Side-chain changes in a minibinder against folylpolyglutamate synthase/dihydrofolate synthase

Target, from the bifunctional folylpolyglutamate synthase/dihydrofolate synthase of Betaproteobacteria: MAKLYTLDAWLTHLESAHPIGIDMGFTRIGQVKAALGLEFACPVITVGGTNGKGSTCAILEMILLAAGHAVGCYTSPHLLAFNERARVNGETVADDALLPHFEAVEAARTSLPEPVSLTYFEFTTLAILHLFASRGLDAVILEVGLGGRLDAVNIIDTDCAIVTSIDIDHTEYLGDTREQIAFEKAGIFRPGKPAICGDP

Starting minibinder, 83 residues: RRRRRRKRRRKNFIDWIVTLAELYLLFERLMEKMEELIEEMEDDDGDDEEAFEELAEIMEQMMDLIERFIEQFRPLRRRRRRR

The two are predicted to dock like this:
Amino acid sequence: MAKLYTLDAWLTHLESAHPIGIDMGFTRIGQVKAALGLEFACPVITVGGTNGKGSTCAILEMILLAAGHAVGCYTSPHLLAFNERARVNGETVADDALLPHFEAVEAARTSLPEPVSLTYFEFTTLAILHLFASRGLDAVILEVGLGGRLDAVNIIDTDCAIVTSIDIDHTEYLGDTREQIAFEKAGIFRPGKPAICGDP
Amino acid sequence: RRRRRRKRRRKNFIDWIVTLAELYLLFERLMEKMEELIEEMEDDDGDDEEAFEELAEIMEQMMDLIERFIEQFRPLRRRRRRR
């Protein structure tokens, strides 16, 4: 009913509309992804790990740009502005570039036989991915926000998965042992696709 | 035929990215080892001679990695005409 005209209005709305997560898998976000028709024709590189995700993404982005490729890079969290999460060709995207994609995700989630609830991170991740898919990019780099296996970026089947390091972190969510945390972070790997781990 | 060439180019592109990521992550690991060793040398009155030897080995490995990293950017050599 009420239209949201600014990025700030959207972000405020999404923060206040946080659902209690009941679906542990990708059923909800997968339905919205399908309704969006969200697919990548270019290689996708997914970067997880305890430490060094951001620097790894930045280095790969810089190298790909220097080689003359069109590159999308999704990172989290942001320091000052939400737009920091999404770069196209090394430049953060403007609010008005994002808004149509927020609208597309909202339309997609409400178009289903039963409208699907999305968390702030799920919604904003899909919006940025939808933006990247519309830009004819040569490569897309996705930084995992939390863990790996159940992170929203992992709805995309990667062409190359990188786990930079594995150490004790976020034990409330990922588990108390290095092995439990490794299981969660390794969840971005795909059979038959390159998988790189920075830990021996 | 065109699809096979595109699939090969895509694979070569991904392999190039994989190689660069592997080199970068190994370089970062060696940097961490070097920092740990330097801290041990500053805080410990132990065997500095053995620590210096280990540091030299790490530095040599880092130099080799830098060379391998740079090689990923070198163009194919032009073929020379034979006489």
């Amino acid at each position: 009913m009420a239209k949201l005209y600014t990025l700030d209005a959207w972000l405020t709305h999404l923060e206040s509309a946080h659902p209690i997560g009941i679906d542990m898998g990708f059923t909800r976000i997968g339905q919205v992804k399908a309704a969006l028709g969200l697919e990548f024709a270019c290689p996708v590189i997914t970067v997880g790990g305890t430490n060094g995700k951001g620097s790894t993404c930045a280095i790969l982005e810089m190298i790909l740009l220097a080689a003359g490729h069109a590159v999308g890079c999704y990172t989290s969290p942001h320091l000052l502005a939400f737009n920091e999460r999404a770069r196209v060709n090394g430049e953060t995207v403007a609010d008005d570039a994002l808004l149509p994609h927020f609208e597309a995700v909202e339309a997609a989630r409400t178009s289903l036989p039963e409208p699907v609830s999305l968390t702030y991170f799920e919604f904003t991740t899909l919006a940025i991915l939808h933006l990247f898919a519309s830009r004819g990019l040569d490569a897309v780099i996705l930084e995992v926000g939390l863990g790996g296996r159940l992170d929203a970026v992992n709805i995309i089947d990667t062409d190359c998965a990188i786990v930079t390091s594995i150490d004790i972190d976020h034990t409330e969510y990922l588990g108390d042992t290095r092995e439990q945390i490794a299981f969660e972070k390794a969840g971005i790997f795909r059979p038959g696709k390159p998988a790189i781990c920075g830990d021996p | 035929r065109r699809r096979r060439r595109r699939k090969r180019r895509r694979k070569n592109f991904i392999d190039w990215i994989v190689t660069l990521a592997e080199l970068y992550l190994l370089f970062e690991r060696l940097m961490e080892k070097m920092e740990e060793l330097i801290e041990e040398m500053e805080d410990d009155d132990g065997d500095d001679e053995e620590a210096f030897e280990e540091l030299a080995e790490i530095m040599e490995q880092m130099m080799d990695l830098i060379e391998r990293f740079i090689e990923q950017f070198r163009p194919l050599r032009r073929r020379r005409r034979r006489r």

The site is largely hydrophobic. It spans a target helix (including T56, I59, I63, L64 and A67), strands (including I45, A139, I162 and I196) and loops bearing P43, H69, P194 and the acidic D138 and D159. Two binder helices face it.

All structures and outcomes here are model predictions, not experimental findings. Each design is made from and compared with the working design, the best so far.

1. What does R10Q+F13N+V18F+Y24N do to the starting binder? Predicted affinity decreases sharply, and the binder cannot be placed reliably. The changes remove the charge that pairs with target D159 and the rings lying against target P43 and I59, while adding bulk beside target P194. Their effects cannot be separated here.

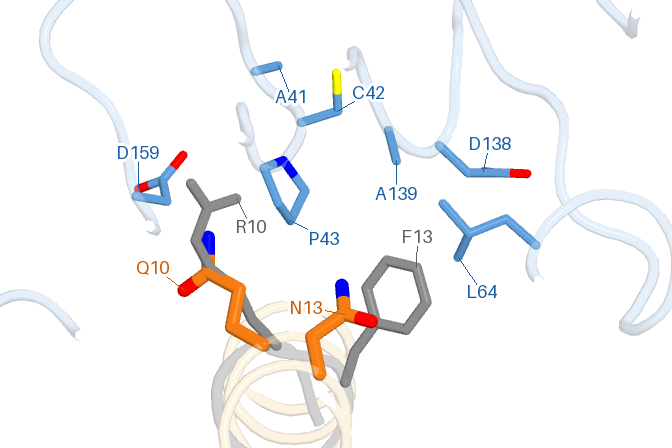
F13N and R10Q overlaid on the earlier pose near target P43, L64 and D159, with old side chains gray, new ones orange and target residues blue. In every panel, a dashed line is a polar contact in that particular model; the discussion ignores those that don't recur across predictions.

2. How does F13Q fare alone? It is far inferior by the score, with no dependable binding pose. Binder F13, on the first helix, nestles among target P43, L64, H69 and A139, a mostly nonpolar patch that probably suits a flexible amide poorly.

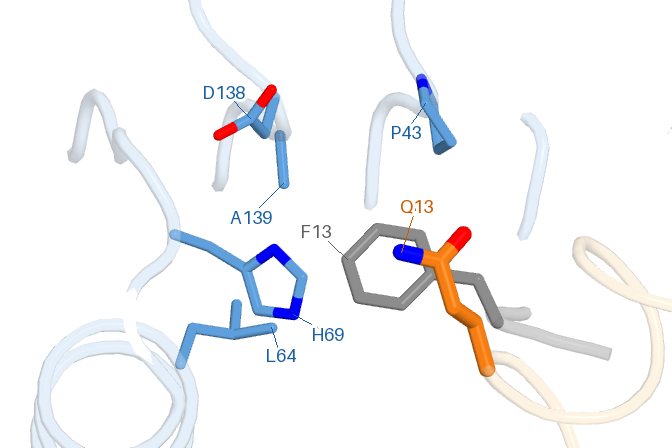
F13Q overlaid on the earlier pose beside target P43, L64, H69 and A139.

3. What about F13H? The predicted effect is strongly negative, and the pose is again uncertain. Histidine keeps a flat ring but is smaller and more polar, suggesting that the patch needs phenylalanine's hydrophobic bulk.

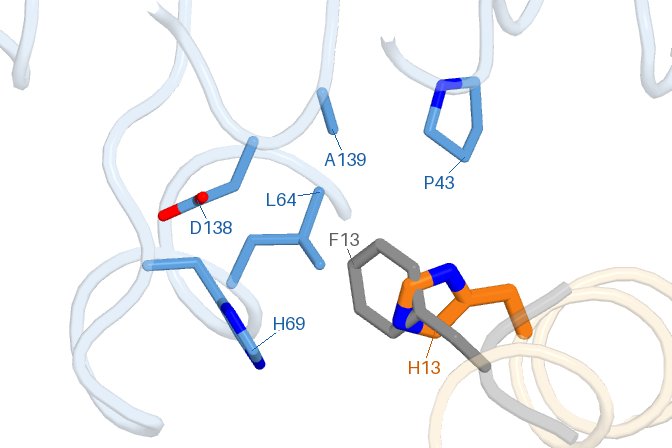
F13H overlaid on the earlier pose among target P43, L64, H69 and A139.

4. What follows from L20F+Y24F+F69M+R74E? Predicted affinity is about level, and the changes are not kept. Binder F20 reaches target I59 and L60 as well as I63, and the second helix gains contacts with target I63, A66 and A67. However, binder F24 lacks the hydroxyl that bonded to target S55, and binder M69 and W16 lose target I63. Position 74 has no lasting contact either way. Gains and losses may cancel.

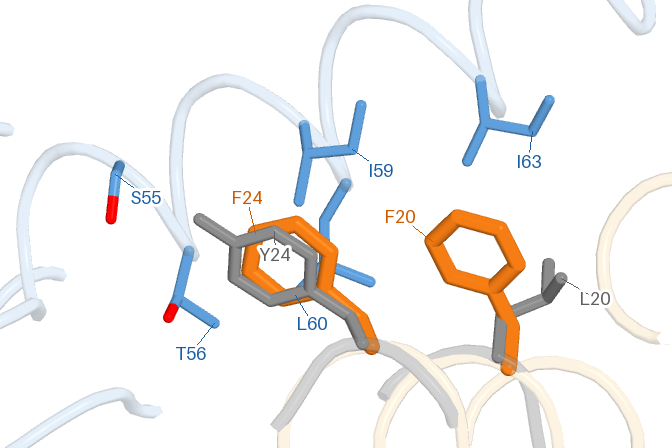
Y24F and L20F with target S55, T56, I59, L60 and I63.

5. How does R10Y+V18L+A21L+F69Y compare? It is far inferior by the score and has no reliable placement. Tyrosine cannot replace binder R10's salt bridge to target D159, and the leucines may crowd target P194, I196 and I162, but no single cause is isolated.

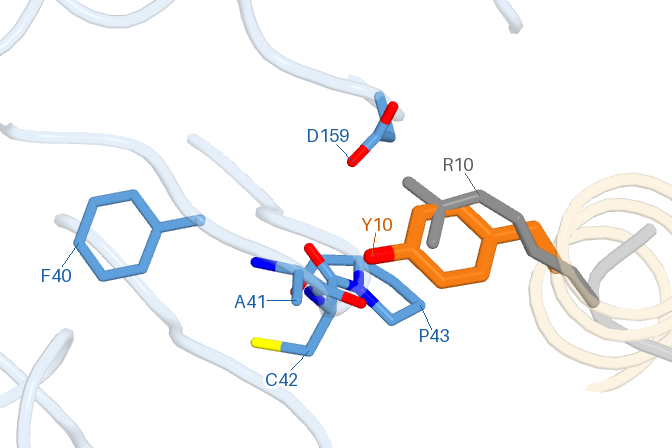
R10Y beside target A41, P43 and D159.

6. What is the effect of V18I? Predicted affinity decreases steeply, and the pose becomes uncertain. Binder V18 sits against target P194 and I196. Isoleucine is similarly hydrophobic and only one carbon larger, so space there is probably tight.

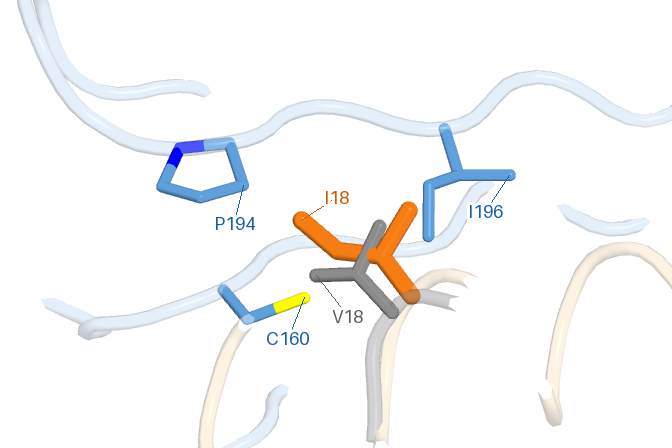
V18I facing target C160, P194 and I196.

7. What comes of F13L+L25I+M41L+M63G? The predicted effect is negative. Binder L13 keeps target H69 but loses P43, L64 and A139, while binder I25 keeps target G198 but loses T164. Thinner packing may be responsible. Binder positions 41 and 63 make no lasting target contact, although glycine could loosen the second helix.

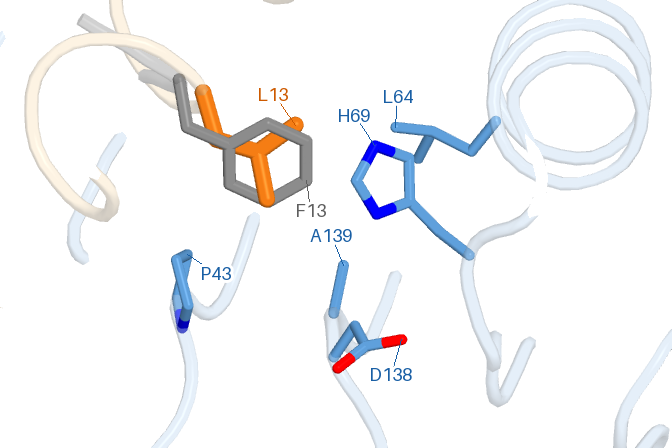
F13L with target P43, L64, H69 and A139.

8. Where does V18L+A21F+E22D+L25S stand? By the score it is far inferior, with no trustworthy pose. It adds bulk facing target P194 and I162 and shortens the side chains that met target I196 and T164. Crowding and lost packing are both plausible.

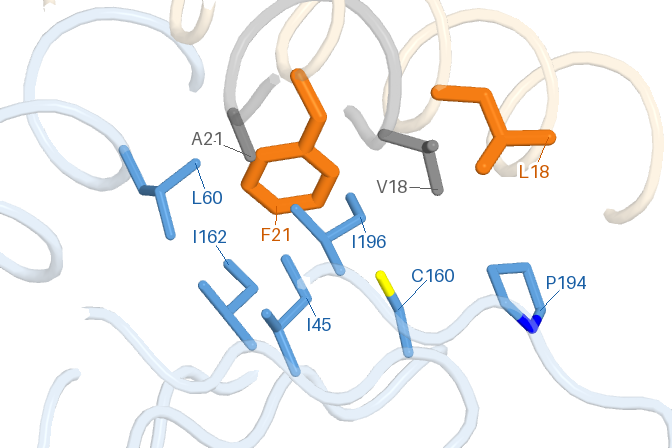
A21F and V18L near target I45, I162, P194 and I196.

9. What happens with R10L? Predicted affinity decreases greatly, leaving the binder's position unresolved. Binder R10 rests on target P43, hydrogen-bonds to the backbone of target A41 and pairs with target D159. Leucine can make neither polar link, which likely contributes to the loss.

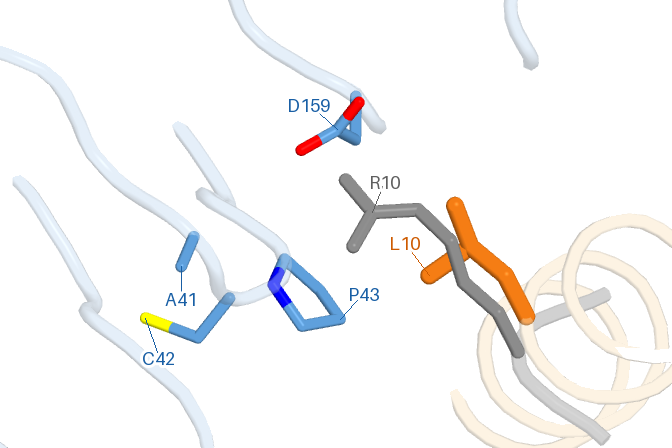
R10L next to target A41, P43 and D159.

10. How does the binder respond to I14P+E22F+L25Y+F69L? The predicted effect is strongly negative, and no reliable complex emerges. Proline may distort the first helix where it meets target P43, the new rings may not fit near target I196 and G198, and a ring against target I63 is removed.

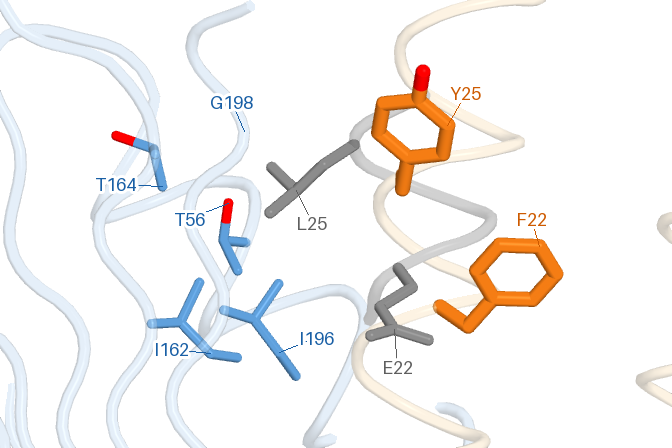
L25Y and E22F near target T164, I196 and G198.

11. What does L25T do? It is far inferior by the score, with an uncertain pose. Binder L25 reaches target T164 and G198. Threonine is shorter, more polar and less suited to a helix, any of which could matter.

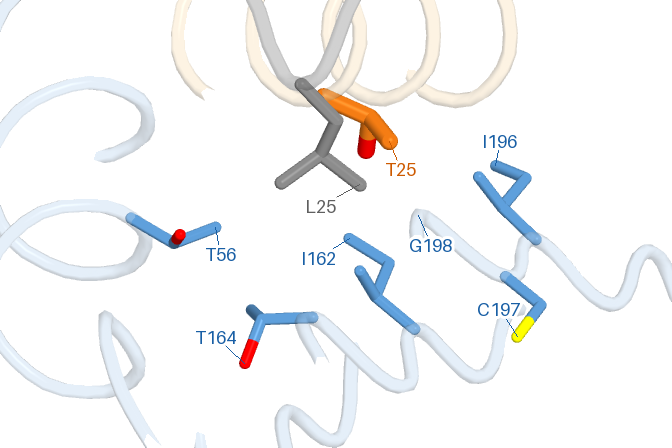
L25T beside target T164, I196 and G198.

12. What is the effect of V18A? Predicted affinity increases, and this becomes the working design. Binder A18 keeps target P194 and gives up I196, while binder I14 now also reaches target P194. Together with V18I, this suggests that a smaller side chain lets the helix seat more comfortably.

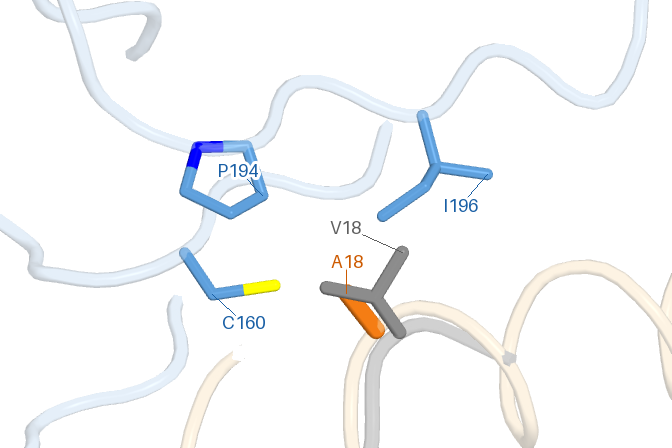
V18A facing target C160, P194 and I196.

13. How does R77V fare? The predicted effect is roughly neutral, so the working design stands. In the loop after the second helix, binder R77 only grazes target A67 and H69. Valine settles against target A67, apparently adding too little to matter alone.

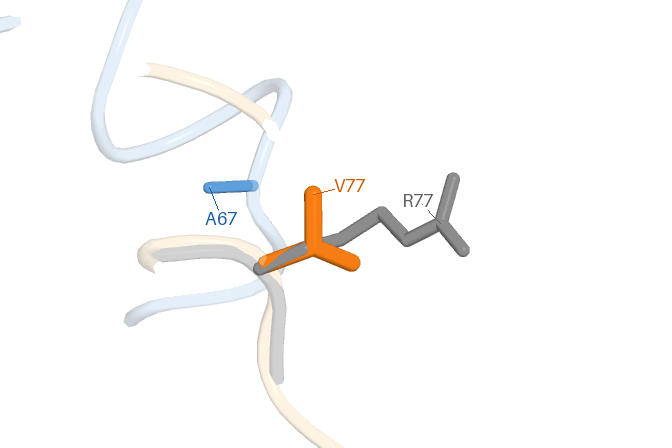
R77V beside target A67.

14. What about L25Y? Predicted affinity decreases sharply. Tyrosine keeps target G198 but loses T164. Binder A21 gains target I196, yet binder Y24 leaves target T56 and binder L76 leaves target A67. The larger ring seems to shift the fit of both helices.

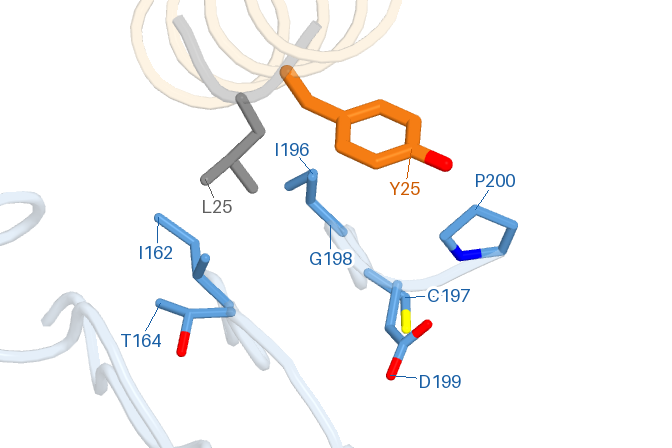
L25Y with target T164, I196, G198 and P200.

15. What comes of L76M? It is about equal by the score and is not kept. Binder L76, on the second helix, touches target L64 and A67 and makes a backbone hydrogen bond to target H69. Methionine retains only target A67, so the contacts do not explain the even result.

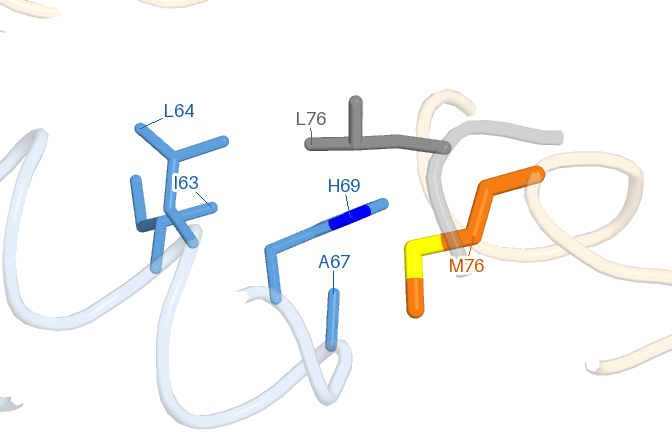
L76M near target L64, A67 and H69.

16. What happens with I17H? The predicted effect is strongly negative, with no dependable placement. Binder I17 lies against target I45 and L64, where a polar ring would probably be buried without a hydrogen-bond partner.

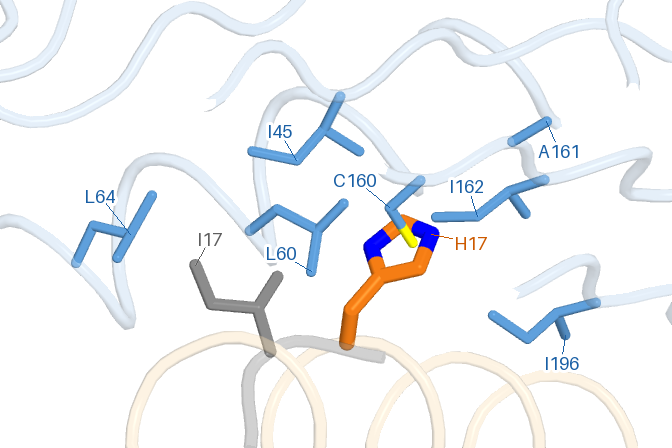
I17H overlaid on the earlier pose near target I45, L60, L64 and I162.

17. How does R10M+E22L+R77M+R78K compare? It is inferior by the score. Binder M10 still touches target P43 but loses the links to A41 and D159. In the binder's loop, K78 loses R78's salt bridge to target D138, backbone bond with target A67 and contact with target G68, and M77 has no lasting contact. Binder L22 keeps target I196. The missing polar links are a likely cause, though their shares are unknown.

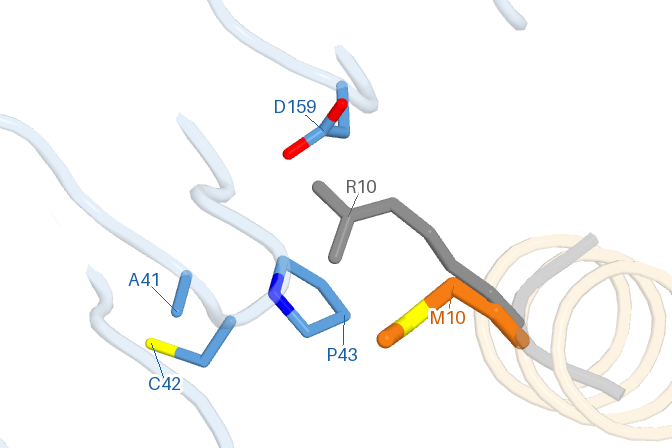
R10M beside target A41, P43 and D159.

18. What follows from Q72V+F73Y+R77V+R80K? Predicted affinity increases, and the changes are kept. Binder F73 lay against target I63, A66 and A67; tyrosine stays on I63 and A67 and adds hydrogen bonds to the backbone of A66 and A67. Binder V77 rests on target A67, while positions 72 and 80 have no lasting contact before or after. Since R77V alone is about neutral, the new hydroxyl is a plausible contributor, but it is never tested separately.

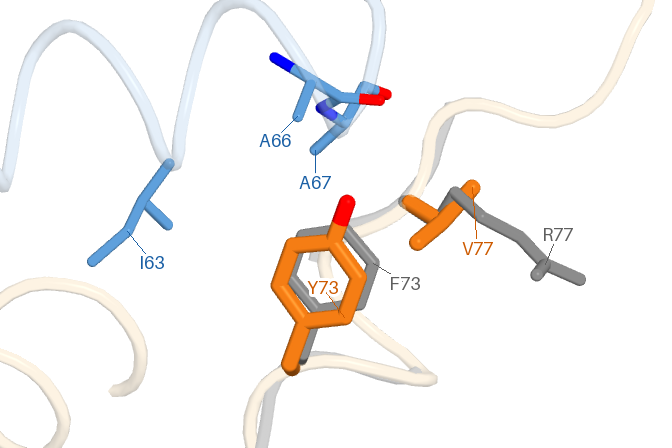
F73Y and R77V with target I63, A66 and A67.

The best design overall carries V18A+Q72V+F73Y+R77V+R80K, is superior to the start by the score and has a confidently predicted interface: RRRRRRKRRRKNFIDWIATLAELYLLFERLMEKMEELIEEMEDDDGDDEEAFEELAEIMEQMMDLIERFIEVYRPLVRRKRRR

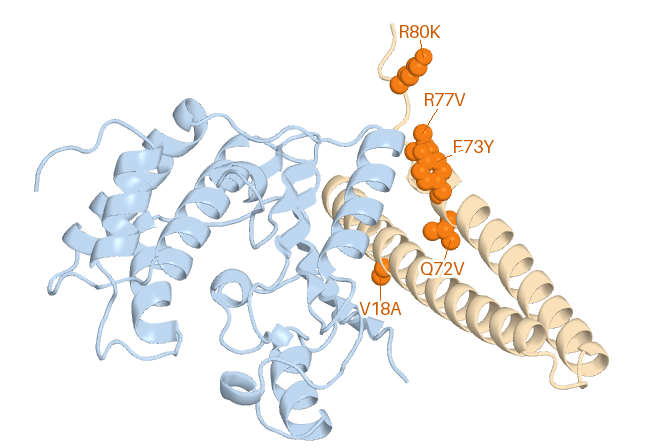
The final complex, with the target pale blue, the binder pale orange and side chains that differ from the start as orange spheres.

The predictions favor a first binder helix whose side chains match the available space: phenylalanine at 13 against target P43 and L64, hydrophobic isoleucine at 17 against target I45, small alanine at 18 beside target P194, and leucine at 25 against target T164 and G198. They also favor arginine at 10 to pair with target D159. With support only from grouped changes, they lean toward alanine at binder position 21, tyrosine at 73 to bond with the target helix's backbone, and arginine at 78 near target D138. The changes they argue against are polar residues at 13 or 17, extra bulk at 18, threonine or tyrosine at 25, and loss of the arginine at 10.